# Fitting a minibinder to a response regulator receiver

A phenylalanine on one of the target's helices stands out at this site, with side chains from all four helices of the starting binder gathered around it. The target is a response regulator receiver from Zunongwangia, possibly one domain of a larger protein, and the binder has 78 residues. All structures and outcomes here are computed rather than measured.

Target sequence: MPKTFHTYIIDDDPVFIFGLKFLLNMENFAQQIKTFANGEEAIAELQKNKKLPEIIFLDLNMPVMDGWEFLDWFVLQEKLAPIAIYVTSSSIDPRDLDRVKKYGAKIRGYLYKPLHKEQIDNIRKDVEE

Starting binder: MEEKFIKAGKKMGRSDEFIKKFIRLMRALKQKIVPFSELSEEDKEAIKNMVKLSGEPVNPENMYKAIVYIHRIFYGNQ

Backbone model:
């Protein structure tokens, strides 16, 4: 039985959240899925003294606190370093990809929406290495 | 995408008939978003099953999300 992952989805788009939960459950990927509509809510959860996620799917364009602000905070958190964070985007703007690349290995991947089984399979291989 | 959903459905023990209904629904929604009330009873049941698989309660809001999600898969839009 393949490993399942404690997973966060940080995205303000309820249709994307629905679709990603559907895909993750079909692929038996997630042990638990928590969803957050903005970076601020996700930070509040991450700062609690309890089990951390193994994987985060992060959208860049959100109200209140966007994905870039979340990333800037995240990469300074030494205790969060083991978390595999994947940026998700509906934009083909190369400036967003270039900006993500500047975070280096702290971001495990950049995924174009919508997500498909192949990307989930690739993520599983990546985090198991 | 359709092949990936077929494979995943079989892996989760879904019947061939369920998978066929799901594929038909994906094709029917490809051109435009159709209100839930205008779907055949067979397609309505497929939408409800999709919502169940997502882990969400079956209600009009989540059934609408499922319909929009299927449309986005075929057109690559948000």
């Amino acid at each position: 039985m393949p490993k399942t992952f404690h997973t966060y989805i940080i995205d303000d788009d309820p249709v994307f959240i629905f679709g990603l939960k559907f895909l993750l459950n079909m692929e038996n990927f997630a042990q638990q899925i928590k969803t957050f509509a903005n970076g601020e809510e996700a930070i509040a959860e991450l700062q609690k003294n309890k089990k951390l996620p193994e994987i985060i799917f992060l959208d860049l364009n959100m109200p209140v606190m966007d994905g870039w602000e979340f990333l800037d905070w995240f990469v300074l958190q030494e205790k969060l370093a083991p978390i595999a964070i994947y940026v998700t985007s509906s934009s083909i703007d190369p400036r967003d990809l270039d900006r993500v690349k500047k975070y280096g290995a702290k971001i495990r991947g950049y995924l174009y929406k919508p997500l498909h089984k192949e990307q989930i399979d690739n993520i599983r291989k990546d985090v198991e290495e | 995408m359709e092949e990936k959903f077929i494979k995943a459905g079989k892996k989760m023990g879904r019947s061939d008939e369920f998978i066929k209904k799901f594929i038909r629904l994906m094709r029917a929604l490809k051109q435009k978003i159709v209100p839930f009330s205008e779907l055949s009873e067979e397609d309505k049941e497929a939408i409800k099953n999709m919502v169940k698989l997502s882990g969400e309660p079956v209600n009009p809001e989540n059934m609408y999300k499922a319909i929009v999600y299927i449309h986005r898969i075929f057109y690559g839009n948000q």

That phenylalanine is target F22. It shares a hydrophobic face with target V15, F18 and M26, bordered by the polar D13, K21 and N25. Each trial modifies the best design so far and is compared with it.

## Trial 1: Q31D

Q31D versus the starting design: stronger predicted binding. Neither glutamine nor aspartate at this binder loop position keeps a contact with the target, but the pose shifts.

Binder K11 gains a backbone hydrogen bond with target K117, and their positive charges no longer crowd each other. Binder M12 leaves target N25 and picks up F22, while binder F18 takes over from binder F5 against target M26. This rearrangement may explain the gain, though how the aspartate causes it is unclear. Q31D is carried forward.

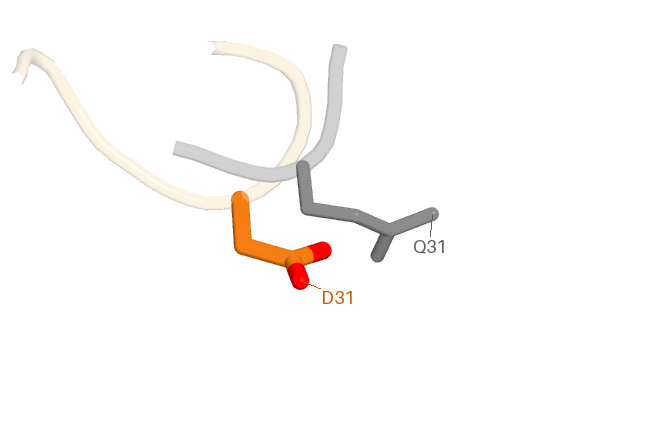
Q31D, with the old side chain gray and the new one orange; target residues, blue in close-ups, are too distant to appear. Here and below, any dashes link polar atoms that lie close in one sampled model; the discussion ignores those that don't recur across predictions.

## Trial 2: R24S

Under R24S, predicted affinity goes down. This position on binder helix 2 has no lasting target contact with either side chain, yet the three contacts gained in trial 1 disappear. The effect is presumably indirect, and the arginine stays.

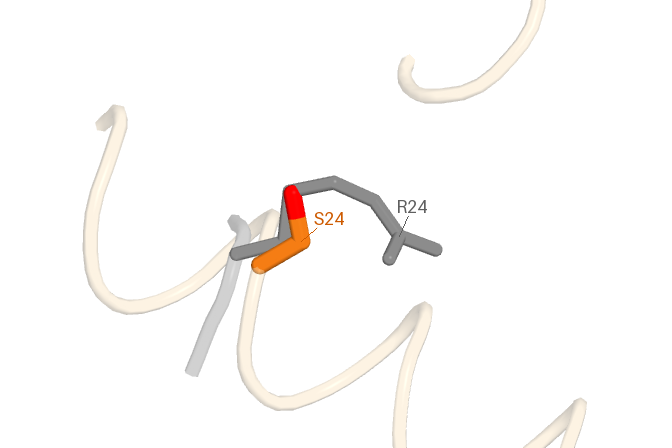
R24S, with no target residue near enough to draw.

## Trial 3: K11Q, R14H, F18M, R72I

The modelled grip of the K11Q, R14H, F18M and R72I variant loosens sharply. It cannot be placed reliably on the target, so only the old contacts offer clues.

Binder K11 normally meets target H116 and K117, and binder R14 hydrogen-bonds to the backbone of target M26. Binder F18 lies against target F22 and M26, while binder R72 forms a salt bridge with target D13. With four contacting residues changed at once, none can be blamed alone. The set is dropped.

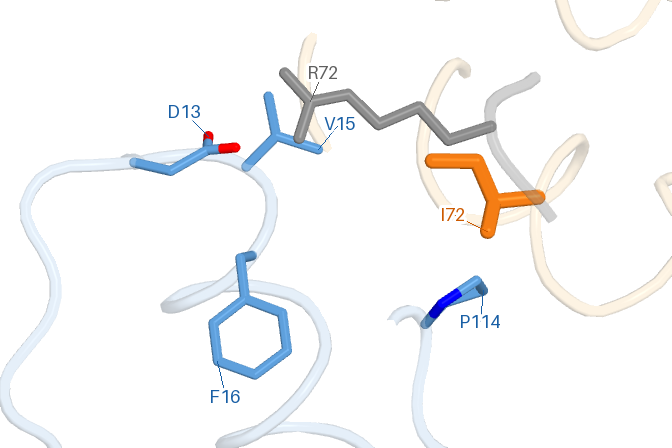
R72I with target D13, V15, F16 and P114.

## Trial 4: R24S, L25R, L29P, N49D

If R24S, L25R, L29P and N49D are introduced, the predicted verdict is improvement. These binder positions lie in helix 2, the following loop and helix 3, and none steadily engages the target before or after.

The pose moves again, losing the contacts gained in trial 1 but making new ones along helix 1. Binder K4 hydrogen-bonds to target H116, binder F5 meets target F22, and binder K7 rests on target M26. This reseating is a plausible source of the gain. All four replacements are kept, including R24S, which is unfavorable alone in trial 2.

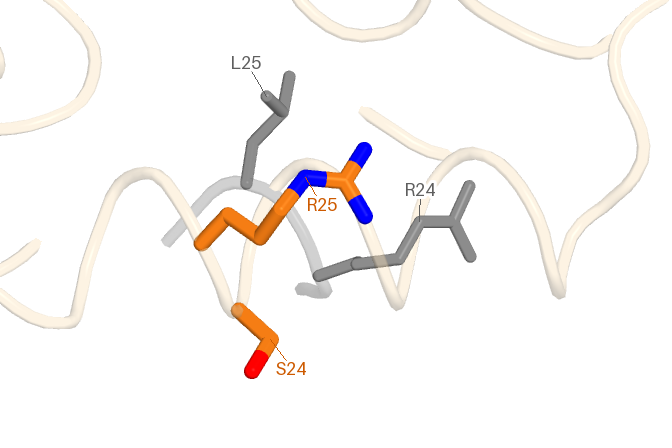
R24S and L25R, with no target residue within drawing range.

## Trial 5: R72K

R72K appears to impair predicted binding severely. On binder helix 4, lysine retains both the salt bridge to target D13 and the packing against target V15. Elsewhere, binder Y69 loses touch with target F22.

Positive charge alone seems insufficient. Arginine reaches farther, and its flat guanidinium group can offer a carboxylate two hydrogen bonds, which may hold this helix in a better position. R72 stays.

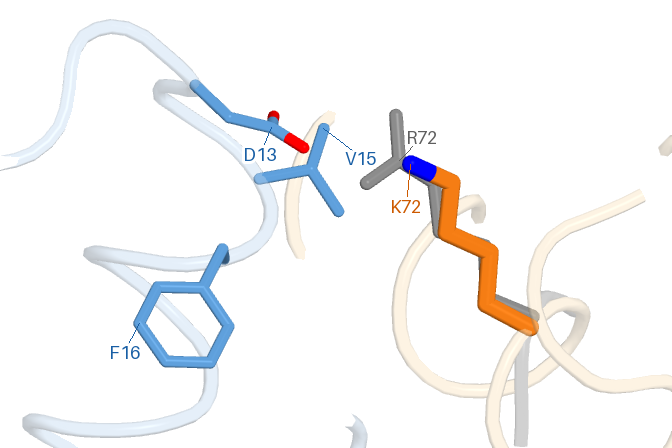
R72K beside target D13, V15 and F16.

## Trial 6: F5W, G55Y, Y69W, I73F

F5W, G55Y, Y69W and I73F versus the best design so far: much weaker predicted binding. Every replacement adds bulk. Binder W5 loses target F22, while Y55, in a binder loop, settles against target N25. Binder W69 keeps target G19 and F22 but trades F18 for V15 and L23, and binder position 73 switches from target P114 to H116.

Binder K4 also loses its bond to target H116, and binder K7 lets go of target M26 and E27. The larger rings may be pushing helix 1 away. None is kept.

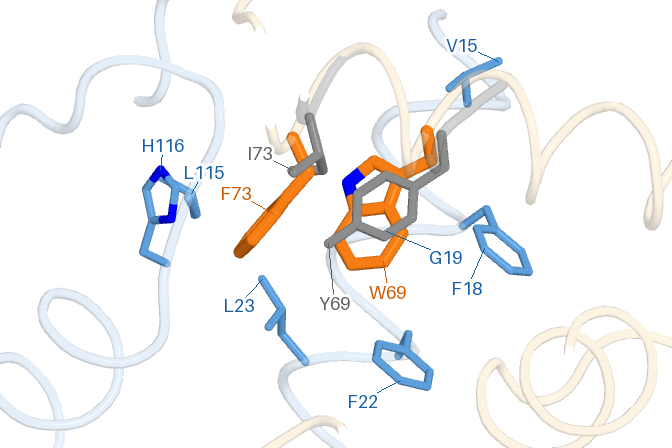
Y69W and I73F among target V15, F18, G19, F22, L23, L115 and H116.

## Trial 7: K11R, N62T, V68I, R72L

Under K11R, N62T, V68I and R72L, computed affinity falls steeply. Binder R11 stays against target M26 and adds a hydrogen bond to the backbone of target N25. Binder T62 gives up a glancing contact with target F18, and binder I68 still covers target V15.

Binder L72, however, cannot pair with target D13 and only grazes V15. The links from binder K4 to target H116 and binder I73 to target P114 go too. Given trial 5, R72L is the leading suspect, although it is not isolated here. All four are discarded.

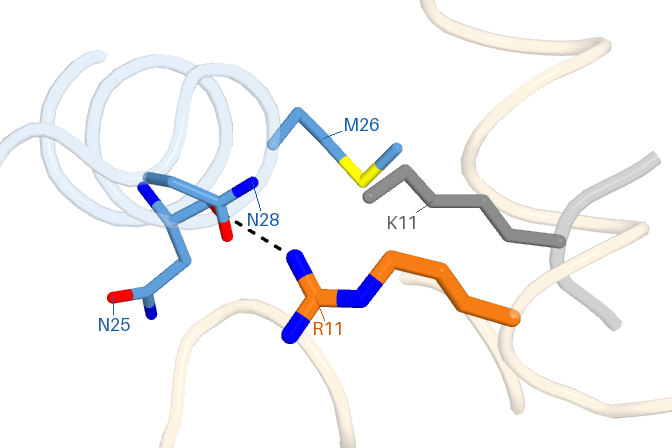
K11R near target N25, M26 and N28.

## Trial 8: V51I

The predicted grip of the V51I variant loosens. Both side chains reach from binder helix 3 to target F18, so the contacts do not explain the loss. Perhaps the space beside that ring is too snug for an extra carbon. Valine stays.

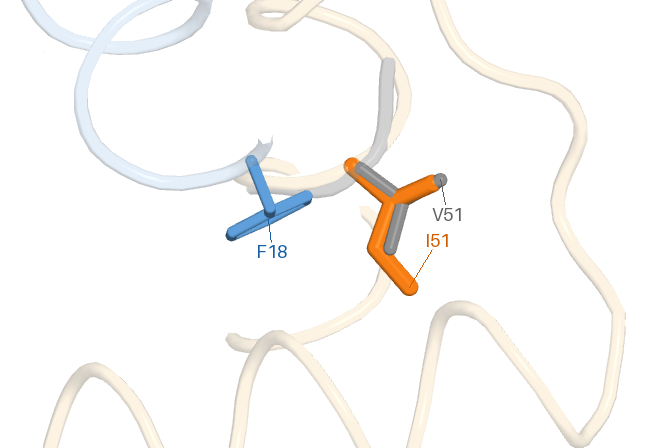
V51I next to target F18.

## Trial 9: R72H

If R72H is introduced, the expected result for binding is major impairment. No dependable bound arrangement emerges. Histidine is shorter than arginine and mostly uncharged at neutral pH, so it probably cannot reproduce the salt bridge with target D13. Together with the lysine result, this suggests that both charge and geometry matter. R72 is retained.

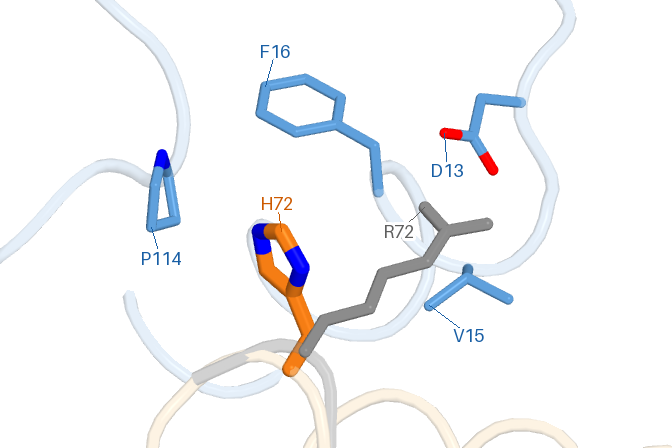
R72H with target D13, V15, F16 and P114.

## Trial 10: L53A, E56K, A66D, Q78M

Together, L53A, E56K, A66D and Q78M appear to weaken predicted binding greatly. The variant's placement is uncertain, but the earlier contacts suggest three problems.

L53A trims a side chain that covers target F22 and M26. E56K turns the salt-bridge partner of target K21 into a like charge, and A66D puts a carboxylate against the hydrophobic target F18. Binder Q78 has no regular contact to lose. The individual costs cannot be separated, and the set is dropped.

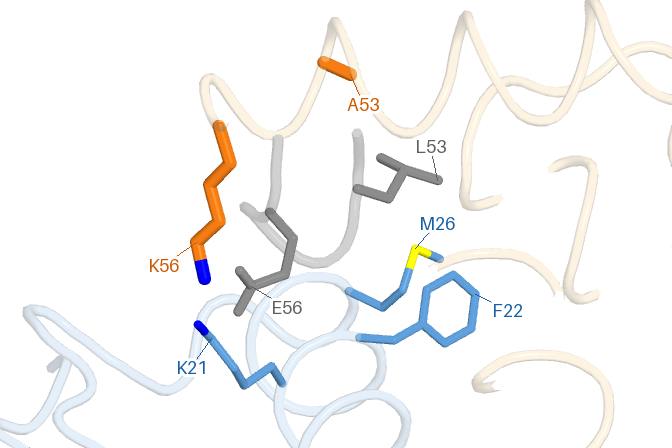
E56K and L53A, laid onto the earlier design's pose, with target K21, F22 and M26.

## Trial 11: K11P, V51Y, S54R, Y69I

K11P, V51Y, S54R and Y69I versus the best design so far: far weaker computed binding. Again there is no trustworthy pose.

Proline may distort binder helix 1 where it meets target M26. V51Y and S54R put large side chains where small ones fit against target F18, and Y69I removes a ring spanning target F18, G19 and F22. Any of these could contribute, and none is carried forward.

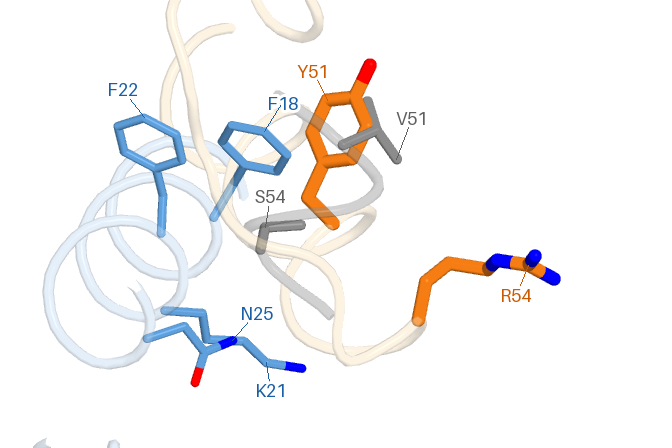
S54R and V51Y, superposed on the earlier design's pose, with target F18, K21, F22 and N25.

## Trial 12: K4L

Under K4L, predicted affinity goes up. This helix 1 position exchanges a hydrogen bond to target H116 for packing against target F22, L23 and M26, while binder M1 comes to rest on target H116. Leucine suits that nonpolar patch, and fuller coverage of it probably helps. K4L joins the best design so far.

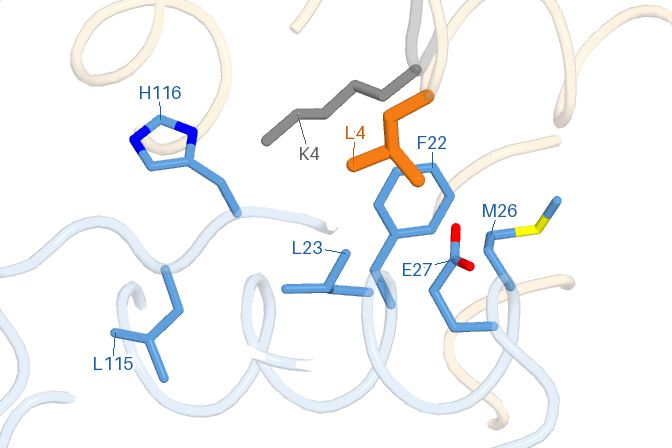
K4L with target F22, L23, M26, E27, L115 and H116.

## Trial 13: Y75H

The modelled grip of the Y75H variant tightens. Neither residue at this position on binder helix 4 holds a target contact, and the only change elsewhere is that binder M50 leaves target F18. The contacts do not account for the gain. Y75H is kept.

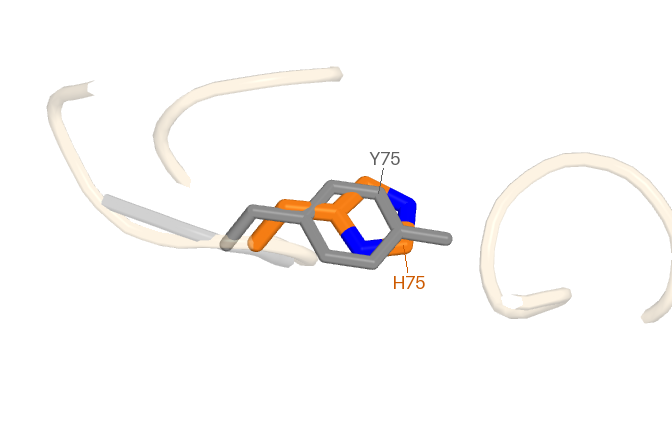
Y75H, with no target residue close enough to show.

## Trial 14: L4K

If L4K is introduced, the predicted verdict is essentially no change. The restored lysine hydrogen-bonds to target H116 as before, but now also bonds to the backbone of target L115 and lies along target F22.

With H75 present, lysine seems to find an arrangement as useful as leucine's, perhaps because its hydrocarbon stem supplies some of the same packing. That would explain why the reversal does not undo the gain of trial 12. L4 stays.

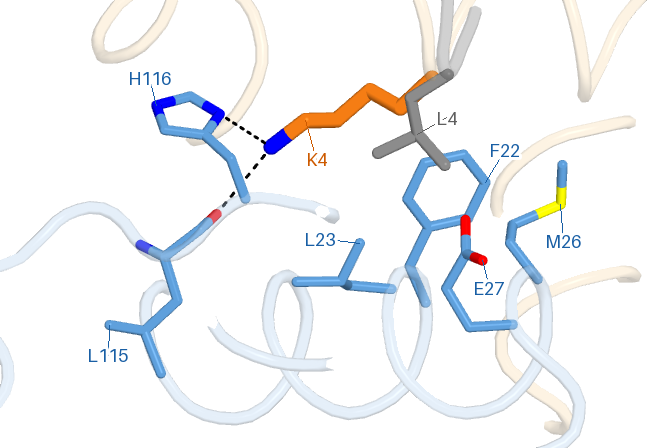
L4K with target F22, L23, M26, E27, L115 and H116.

## Trial 15: S24R

S24R appears to have no appreciable effect on predicted binding. Neither side chain makes a persistent target contact. Arginine's advantage in trial 2 therefore seems to depend on the surrounding sequence or pose, both of which have since changed. S24 remains.

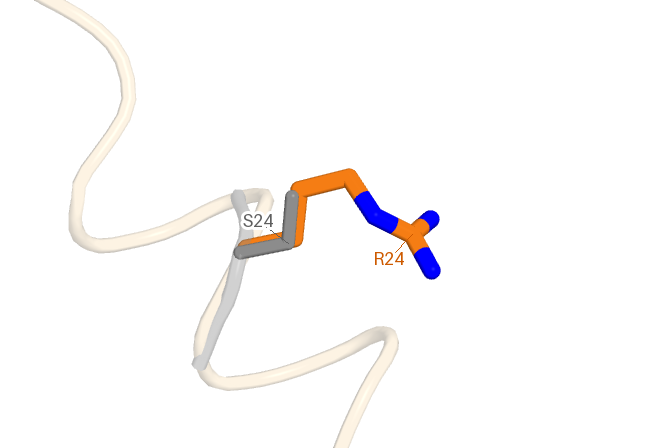
S24R, with no target residue near enough to appear.

## Trial 16: K7Q

K7Q versus the best design so far: about equivalent in predicted binding. Binder K7, on helix 1, leans on target M26, hydrogen-bonds to its backbone and forms a salt bridge with target E27. Glutamine merely brushes target M26.

Polar contacts at an interface's edge compete with water, which may be why losing these costs so little. K7 stays.

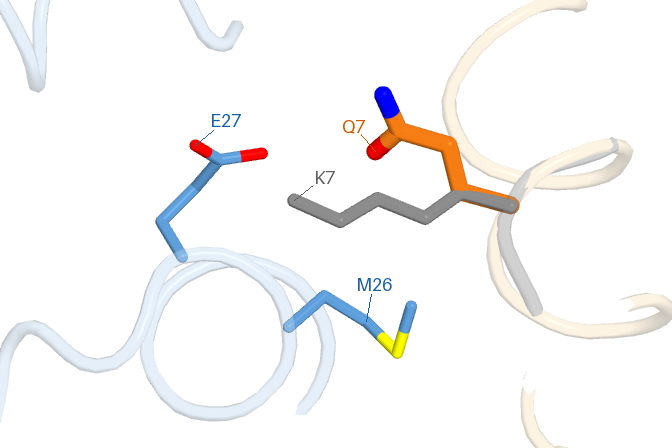
K7Q beside target M26 and E27.

## The best design and what this target wants

The overall best is the design from trial 13, which is predicted to bind far better than the start. It carries K4L, R24S, L25R, L29P, Q31D, N49D and Y75H. Only K4L sits in steady contact with the target.

Final binder: MEELFIKAGKKMGRSDEFIKKFISRMRAPKDKIVPFSELSEEDKEAIKDMVKLSGEPVNPENMYKAIVYIHRIFHGNQ

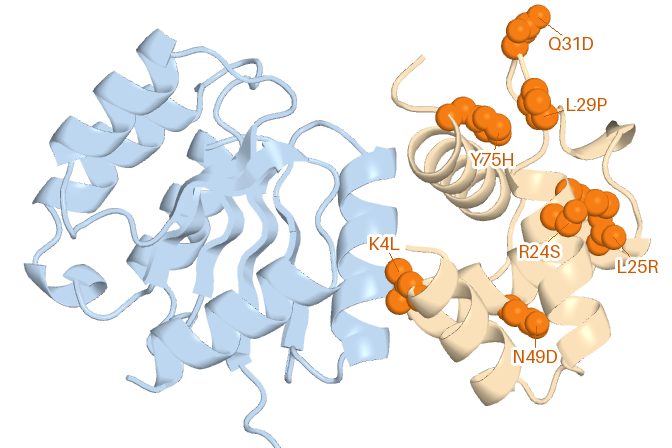
The whole final complex, with the target pale blue, the binder pale orange and side chains that differ from the start as orange spheres.

The predictions most clearly favor arginine at binder position 72, paired with target D13 and lying against V15. Every variant without it fares much worse, even the lysine that keeps the salt bridge.

They also favor a close, mostly nonpolar fit around target F18, F22 and M26. Small binder residues V51, S54 and A66 sit against target F18, the aromatic binder Y69 spans both target rings, and binder F5, A8, M50 and L53 surround target F22. At the edges, the acidic binder E56 pairs with target K21, and binder V68 and I73 cover target V15 and P114, respectively. Binder position 4 can take leucine or lysine in the final background, and position 7 tolerates glutamine.

The predictions argue against enlarging binder V51. With less certainty, because these replacements come in groups, they also disfavor crowding the interface with bigger rings, placing charges against target F18, trimming binder L53, reversing the charge of binder E56 or putting proline in helix 1. They favor keeping that core intact and exploring positions outside it, where a replacement can change how the whole binder sits.